Our target was a DPANN-group protein containing a transcriptional coactivator p15 (PC4) C-terminal domain. Here is its sequence, possibly just one domain: MVIFVEKEVGRIPKNENTEIVVKVDDYGGTPGVTIREFVTSDRYTGFTKQGTRITKDQWDAFKKLIEEVKFD

We started from this antibody Fv: VH: QVQLQQSGPRLVRPSQTLSLTCAISGDSITTENYSWNWIRQSPSRGLEWLGYTLGEDDENNDYAVSVKSRITVNPDTSRNQFTLQLNSVTPEDTALYYCARIKFGGPAQYWGQGTLVTVSS VL: QSALTQPASVSGSPGQSITISCTGTSSDDDDFLLVSWYQQHPDKAPKVLLYYVNRRPSGVSSRFSGSKSGNTASLTISGLQAEDQADYHCSSADFNGTYVFGGGTKLTVL

Structure prediction before any mutation:
């Protein structure tokens, strides 16, 4: 038996109506991390085309790349 | 409440351009992050997504590969509507055409009433 | 012909449960991620039953449920009723906006 619980990890404000959401989800057996913009406005509430999804199998590789990011 | 009302001719001759209009009420075509889509249905191919516009201009439109060379979807913000133009039609383009609003990632929750277009001589 | 494979027909008796499958052509991944299901009665536009694999819009009976395992999604209708006799369509989308439909399944209630 496999029980997957979707978990929002957190949000980063981007602008007045838009946040960058990080959440763990599986959409029926494909576990991964969604990193995507979420809009909340009078006419639209939901995710947008801006973002990506990193699968569980890709996650360790993704983290290693992120650890190499430097800002000078 | 959002409603989509279709209009256009029901008979088109081969080699001509099929042109349909979808008028939107209860929301604006410029509402961000919705797509405004055309979908058709035929006995031989079932439901077939054709393409969309995002409502501001046609630079961010996308189209199904099968019709990409012949299709244009045009927003008209002043009339709050969008159109389908499908060039060089053949009898294989005979279908029931729907317009639909899709929230990003699906689903297609709002559909027009459908327009049966016959392509024949 | 269709990018998604559905059985052409399924039948069941009132009160039973039935399942309709929808299989993508890719063995991976993001191409078969965001699955929706539609019910279509004769002479009517399709109506959303499920989206994001298993989420049910307001007003849709809890008798309709969805799941996905690997490259196959399933719609399950429990407590089958006469009015469930209709065509059922699956679709798949990714977060890049591309949509594909299955070939449709005719459900007959006997």
């Amino acid at each position: 038996m496999v029980i997957f619980v979707e978990k929002e990890v957190g949000r980063i404000p981007k602008n007045e109506n838009t946040e960058i959401v990080v959440k763990v989800d599986d959409y029926g057996g494909t576990p991964g991390v969604t990193i995507r913009e979420f809009v909340t406005s009078d006419r639209y509430t939901g995710f947008t085309k801006q973002g990506t999804r990193i699968t569980k199998d890709q996650w360790d590789a993704f983290k290693k790349l992120i650890e190499e990011v430097k800002f000078d | 409440q959002v409603q989509l009302q279709q209009s256009g001719p029901r008979l088109v001759r081969p080699s001509q351009t099929l042109s349909l209009t979808c008028a939107i009420s209860g929301d604006s075509i410029t509402t961000e992050n919705y797509s405004w889509n055309w979908i058709r249905q035929s006995p031989s191919r079932g439901l077939e997504w054709l393409g969309y516009t995002l409502g501001e201009d046609d630079e961010n439109n996308d189209y199904a590969v099968s019709v990409k060379s012949r299709i244009t979807v045009n927003p008209d913000t002043s009339r709050n509507q969008f159109t389908l133009q499908l060039n060089s039609v053949t009898p294989e383009d005979t279908a029931l055409y729907y317009c639909a609003r899709i929230k990003f990632g699906g689903p297609a929750q709002y559909w027009g009433q459908g327009t049966l277009v016959t392509v024949s001589s | 012909q269709s990018a998604l494979t559905q059985p052409a027909s399924v039948s069941g008796s009132p009160g039973q449960s039935i399942t309709i499958s929808c299989t993508g052509t890719s063995s991976d991944d993001d191409d078969f991620l965001l699955v929706s299901w539609y019910q279509q009665h004769p002479d009517k536009a399709p109506k959303v039953l499920l989206y994001y694999v298993n989420r049910r819009p307001s007003g849709v009976s809890s008798r309709f449920s969805g799941s996905k395992s690997g490259n196959t999604a399933s719609l399950t209708i429990s407590g089958l009723q006469a009015e469930d006799q209709a065509d059922y369509h699956c679709s798949s989308a990714d977060f890049n906006g591309t949509y594909v439909f299955g070939g449709g399944t005719k459900l007959t209630v006997l």

Numbering runs sequentially along each chain, and antibody residues are labelled heavy or light. Every structure and binding outcome you'll meet was computed, not measured.

The site spanned strands and loops. In the starting model, the heavy chain lay against target Arg43, Tyr44, Thr45, Thr48 and Lys49, while the light chain gathered around target Tyr27 and reached Glu6, Gly28, Arg36 and Arg53. Each variant was built from the best design so far, the current lead, and compared with it.

## Heavy F104H

Engineered into the starting design, heavy F104H loosened predicted binding dramatically. The CDR-H3 phenylalanine had rested against target Thr48 and Lys49; with histidine, the antibody could not be placed reliably. A smaller, more polar ring was probably a poor substitute against their carbon-rich surfaces. Phenylalanine stayed.

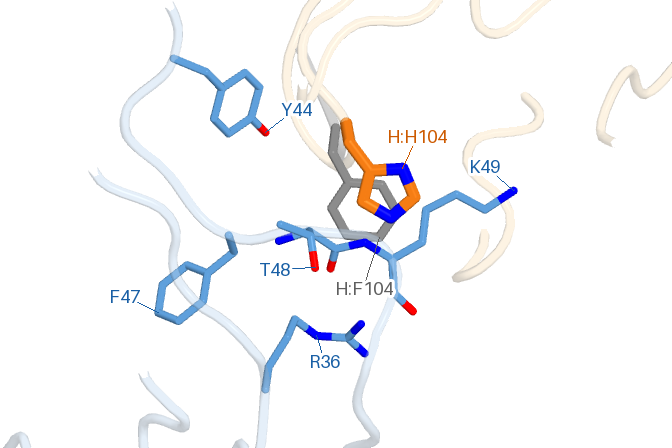
Heavy F104H overlaid on the earlier pose, with the old side chain gray, the new one orange, and target Arg36, Tyr44, Phe47, Thr48 and Lys49 blue. The close-ups each come from a single predicted structure, whose polar contacts are dashed; the text goes by what most predictions agree on, which may be fewer bonds.

## Heavy D58E

What heavy D58E did, basically, was leave predicted binding as it was. Neither acid made lasting contact with the target from this CDR-H2 position, so the extra length apparently had nothing to reach. The mutation was dropped.

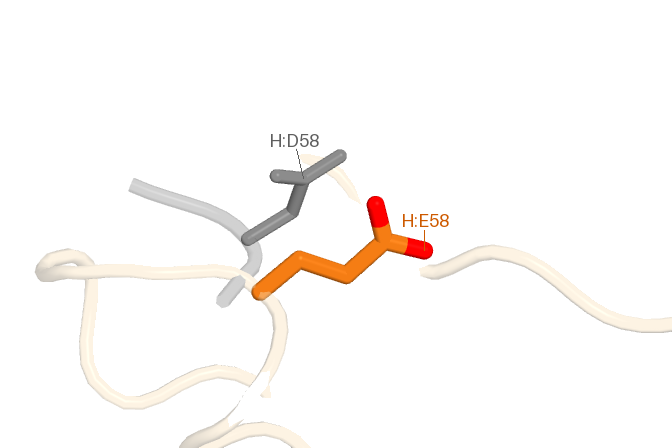
Heavy D58E, with the old binder overlaid on the new pose and no target residue close enough to draw.

## Heavy F104L

Let's talk about heavy F104L. It badly hurt predicted binding and was discarded. Where phenylalanine had met target Thr48 and Lys49, leucine left us without a trustworthy pose. Taken with histidine, this suggested that the position needed a large, flat, nonpolar ring, with neither aromaticity nor greasiness sufficient alone.

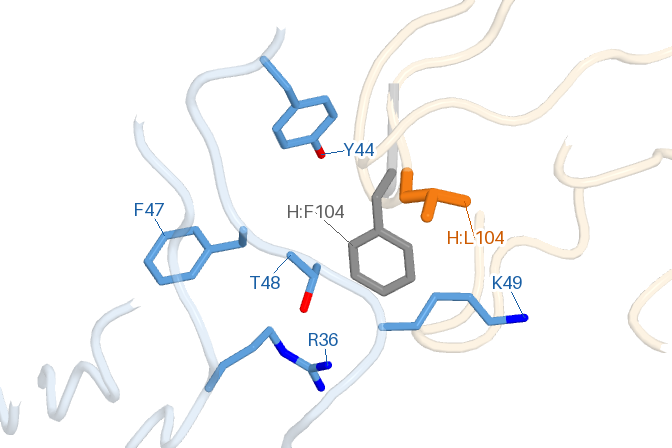
Heavy F104L overlaid on the earlier pose, beside target Arg36, Tyr44, Phe47, Thr48 and Lys49.

## Heavy G105M

What heavy G105M produced was tighter predicted binding, making it the current lead. The CDR-H3 glycine had no stable partner, and methionine only grazed target Arg36. Elsewhere, heavy Thr30, Asn33 and Asn60 gained packing against target Arg43, Gly46 and Thr48, respectively. Replacing flexible glycine may have steadied the loop and helped seat the heavy chain.

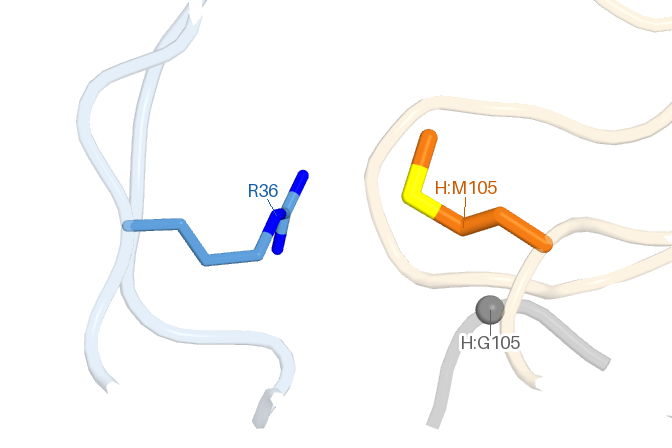
Heavy G105M beside target Arg36.

## Heavy L54I

The heavy L54I variant underperformed the current lead in predicted binding and was set aside. In CDR-H2, leucine had nestled against target Tyr44 and Thr48; isoleucine held neither. The pose moved, and heavy Asn33 took up those residues while losing its backbone hydrogen bond to target Thr45. Heavy Glu32 also left that threonine. Branching nearer the backbone perhaps fitted poorly in this particular lead.

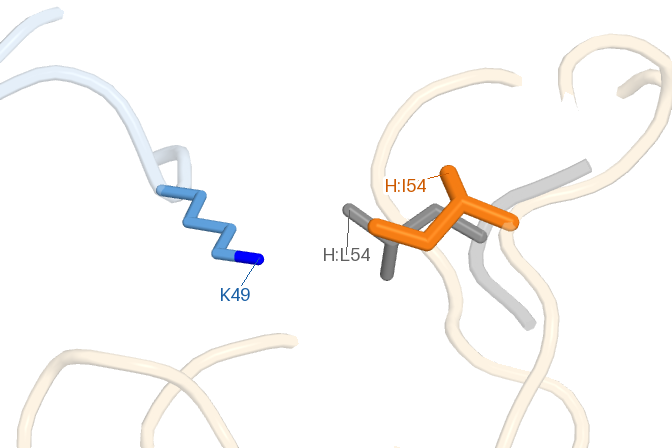
Heavy L54I near target Lys49, with the old binder overlaid on the new pose.

## Light R55S

In our computational screen, light R55S was predicted to weaken binding, so arginine stayed. It had only brushed target Phe4 from CDR-L2, and serine made no lasting contact. Farther away, heavy Phe104 lost target Arg36, and light Leu33 lost target Tyr27 and Arg53. The long, charged side chain may have supported the interface indirectly.

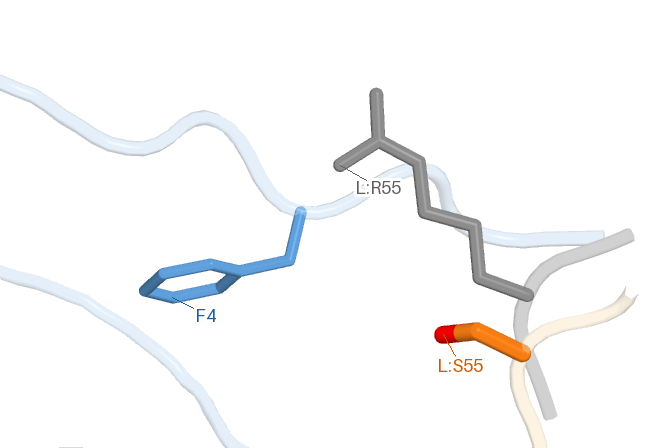
Light R55S beside target Phe4.

## Light N54S

Engineered into the current lead, light N54S tightened predicted binding and was carried forward with heavy G105M. The CDR-L2 asparagine had skimmed target Gly28, whereas serine had no regular partner. Heavy Met105 now settled against target Tyr27, although light Leu33 left target Arg53. The smaller residue possibly allowed a better fit around that tyrosine.

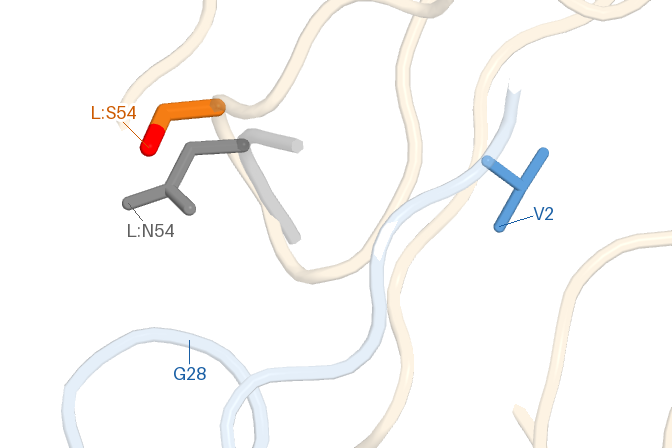
Light N54S with target Val2 and Gly28.

## Heavy W36R

What heavy W36R did was boost predicted binding, and it joined the current lead. The CDR-H1 tryptophan had not engaged the target, but arginine, a long, flexible donor, hydrogen-bonded to the backbone of target Arg43.

Heavy Tyr52 and Glu56 gained packing against target Lys49 and Val39, respectively, and heavy Asn60 hydrogen-bonded to target Gln50. These gains apparently outweighed heavy Thr30 leaving target Arg43 and light Tyr52 leaving target Phe4.

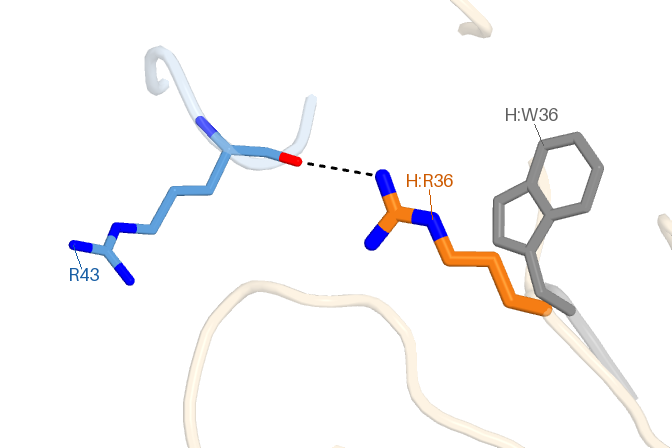
Heavy W36R beside target Arg43.

## Heavy Y34F

Let's turn to heavy Y34F. It didn't appreciably change predicted binding and wasn't kept. Both CDR-H1 rings merely grazed target Tyr44, so the hydroxyl seemed dispensable. A salt bridge between light Arg55 and target Asp26 disappeared without evident cost.

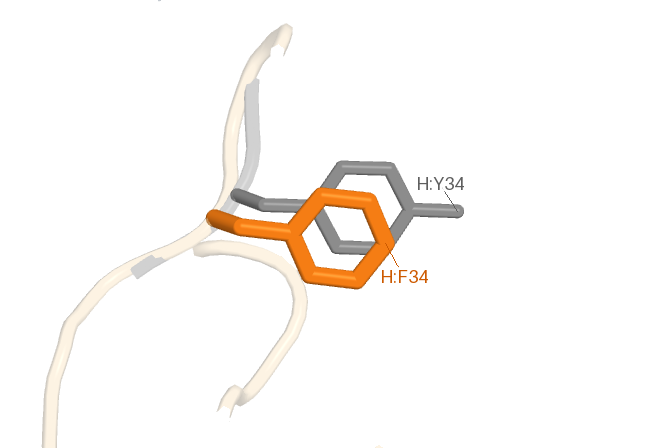
Heavy Y34F, with no target residue close enough to draw.

## Heavy L54I again

What heavy L54I produced this time was essentially unaltered predicted binding, and leucine stayed. Isoleucine now preserved the packing against target Tyr44 and Thr48. Heavy Tyr52 and Asn60 lost contacts with target Lys49, while the backbone of heavy Glu59 gained a hydrogen bond to target Gln50. The mutations adopted since the earlier attempt may have made this loop more forgiving.

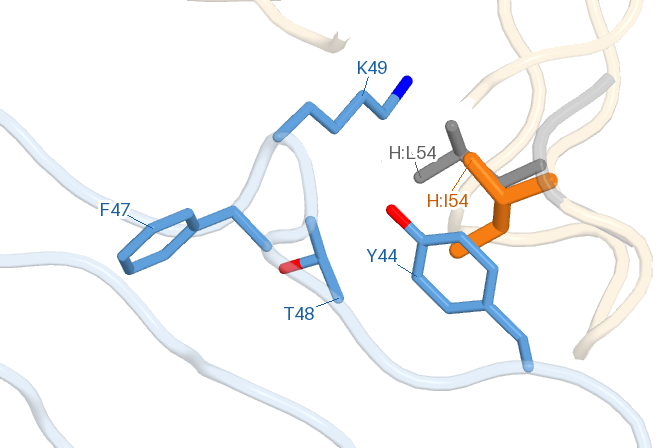
Heavy L54I with target Tyr44, Phe47, Thr48 and Lys49.

## Light Y52M

The light Y52M variant paralleled the current lead in predicted binding and wasn't adopted. The CDR-L2 tyrosine had leaned on target Tyr27; methionine just brushed target Gly28. Light Leu33 picked up the contact with target Tyr27, plausibly compensating with its own nonpolar surface.

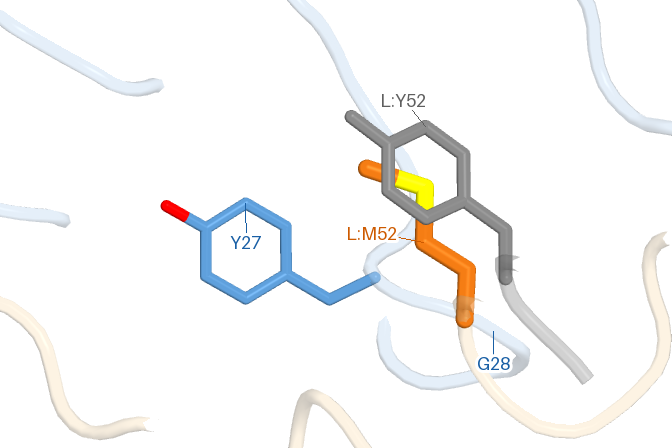
Light Y52M beside target Tyr27 and Gly28.

## Light L34Y

Our screen predicted that light L34Y would weaken binding, so leucine remained. Both residues lay against target Tyr27 from CDR-L1, but with tyrosine present, heavy Met105 lost its hold on that same ring. The bulkier side chain may have crowded a patch that the two chains shared.

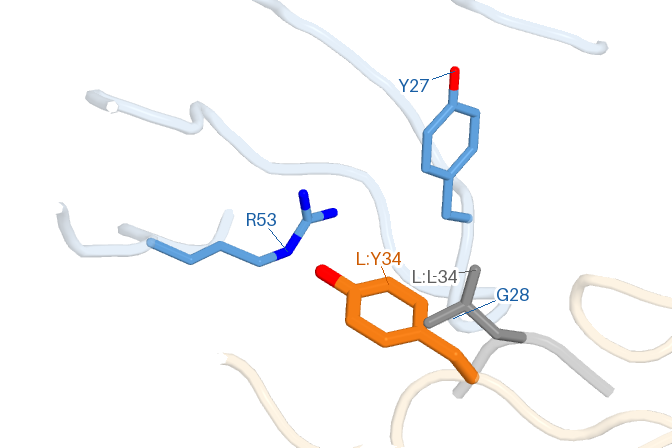
Light L34Y with target Tyr27, Gly28 and Arg53.

## Heavy L54W

Built into the current lead, heavy L54W loosened predicted binding severely and was rejected. Tryptophan met target Lys49 instead of leucine's partners, Tyr44 and Thr48, and the antibody shifted. Heavy Asn33 and Tyr34 moved onto target Tyr44, while heavy Glu32 and Asn33 lost their packing and backbone hydrogen bond, respectively, with target Thr45. The double ring was probably too large for leucine's space.

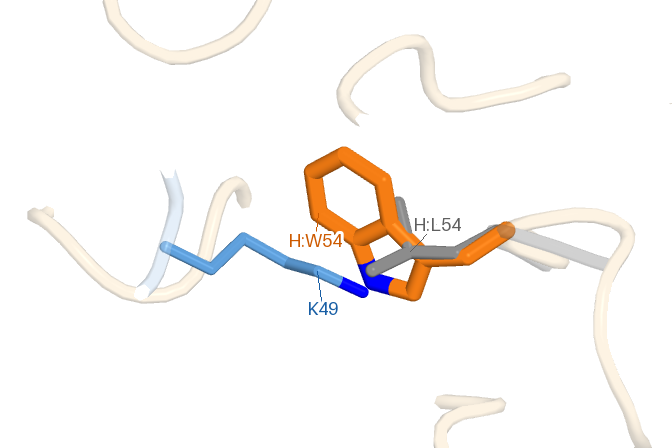
Heavy L54W near target Lys49, with the old binder overlaid on the new pose.

## Heavy E56V

Basically, heavy E56V left predicted binding where it was. Like the CDR-H2 glutamate, valine sat against target Val39 and Tyr44. The hydrogen bond to target Ser41 gave way to one from valine's backbone to target Arg43. The charge seemed unnecessary, but with nothing gained, glutamate stayed.

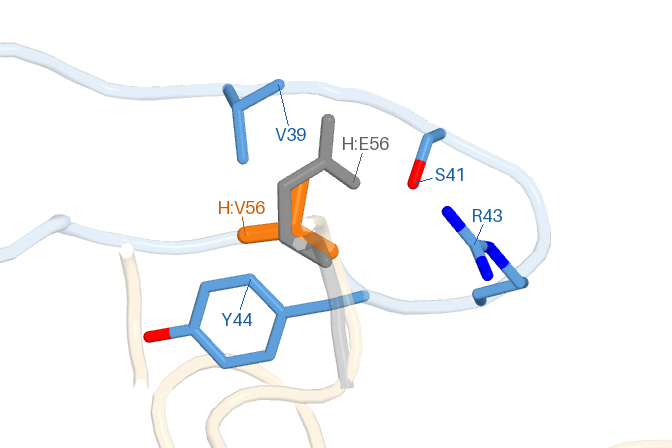
Heavy E56V with target Val39, Ser41, Arg43 and Tyr44.

## Heavy Y52D

Now consider heavy Y52D. It made little difference to predicted binding and wasn't retained. In CDR-H2, tyrosine's packing against target Lys49 became a salt bridge from aspartate. Nearby contacts reshuffled, with heavy Leu54 gaining that lysine and heavy Asn61 losing it. The charge pairing may only have repaid the cost of shedding water and giving up the ring.

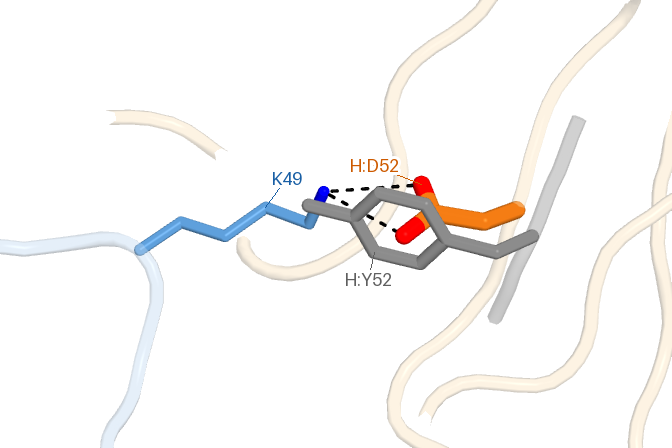
Heavy Y52D beside target Lys49.

## Heavy R36Y

What heavy R36Y produced was weaker predicted binding, so arginine was kept. Tyrosine found no stable partner, forfeiting the hydrogen bond to the backbone of target Arg43. Heavy Tyr52 also left target Lys49, and light Arg55 lost its bridge to target Asp26. Like tryptophan, tyrosine apparently couldn't put a donor where arginine could.

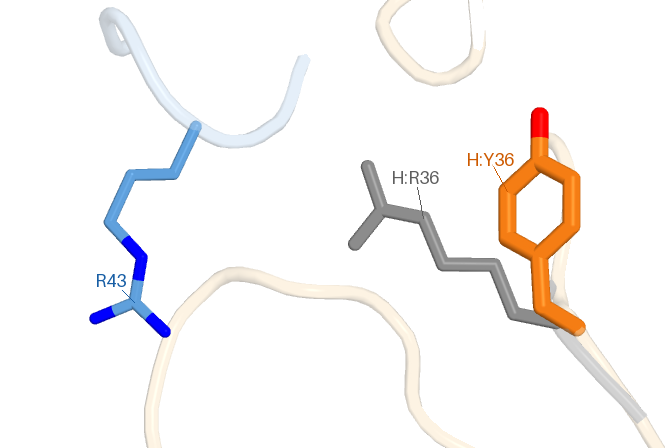
Heavy R36Y beside target Arg43.

## Light N96D

The light N96D variant roughly matched the current lead in predicted binding and was left behind. Both CDR-L3 residues rested against target Lys49, but aspartate formed no salt bridge there, and the one between light Arg55 and target Asp26 was lost. Putting opposite charges side by side didn't guarantee a gain.

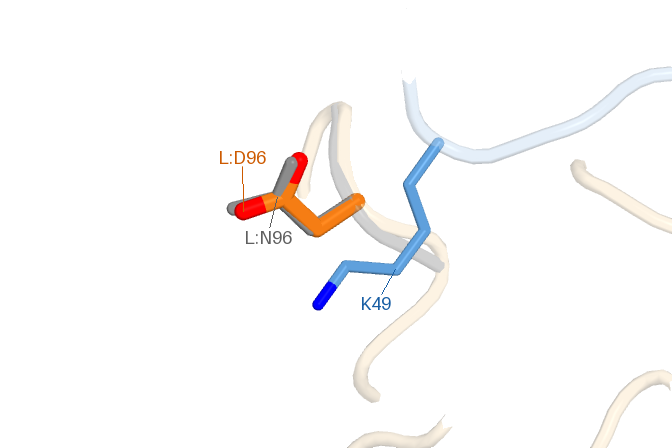
Light N96D beside target Lys49.

## Heavy Y34V

In our screen, heavy Y34V was predicted to leave binding about unchanged, and tyrosine stayed. Valine likewise only skimmed target Tyr44, suggesting that even the ring was optional. Heavy Asn33 gained packing against target Phe47, light Leu33 replaced heavy Met105 on target Tyr27, and light Arg55 lost its bridge to target Asp26.

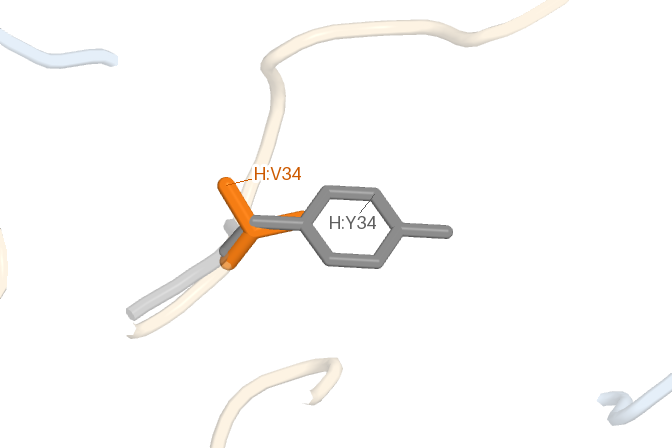
Heavy Y34V, with no target residue close enough to draw.

## The design and its lessons

The best design carried heavy G105M, light N54S and heavy W36R. It was predicted to bind far better than the start, with moderate confidence in the modelled interface.

Here is its sequence: VH: QVQLQQSGPRLVRPSQTLSLTCAISGDSITTENYSRNWIRQSPSRGLEWLGYTLGEDDENNDYAVSVKSRITVNPDTSRNQFTLQLNSVTPEDTALYYCARIKFMGPAQYWGQGTLVTVSS VL: QSALTQPASVSGSPGQSITISCTGTSSDDDDFLLVSWYQQHPDKAPKVLLYYVSRRPSGVSSRFSGSKSGNTASLTISGLQAEDQADYHCSSADFNGTYVFGGGTKLTVL

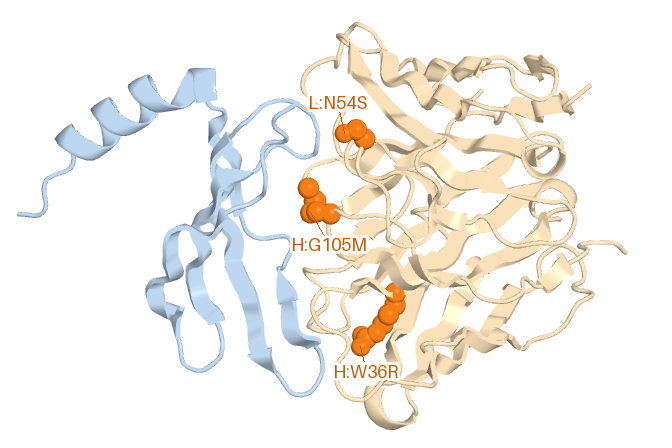
The whole final complex, with the target pale blue, the binder pale orange, and side chains that differ from the start as orange spheres.

So what did this target want? The predictions favored phenylalanine at heavy 104, against target Arg36, Phe47, Thr48 and Lys49, and a medium aliphatic side chain at heavy 54, most reliably leucine, against target Tyr44 and Thr48. They favored arginine at heavy 36, reaching the backbone of target Arg43. Around target Tyr27, they preferred methionine at heavy 105 and leucine at light 34, with a small serine at light 54 and arginine at light 55, although that arginine's salt bridge seemed expendable.

Heavy Asn33 hydrogen-bonded to the target's backbone, heavy Asp62 paired with target Lys49, and light Phe95 covered a broad patch around target Arg36, but none was mutated, so their requirements remained untested. Heavy 34, 52, 56 and 58 and light 52 and 96 tolerated the substitutions tried.

The predictions argued against histidine or leucine at heavy 104, bulky aromatics at heavy 54 or light 34, aromatics at heavy 36, and trimming light 55 to serine. Overall, they favored snug nonpolar packing, supported by hydrogen bonds to the target's backbone.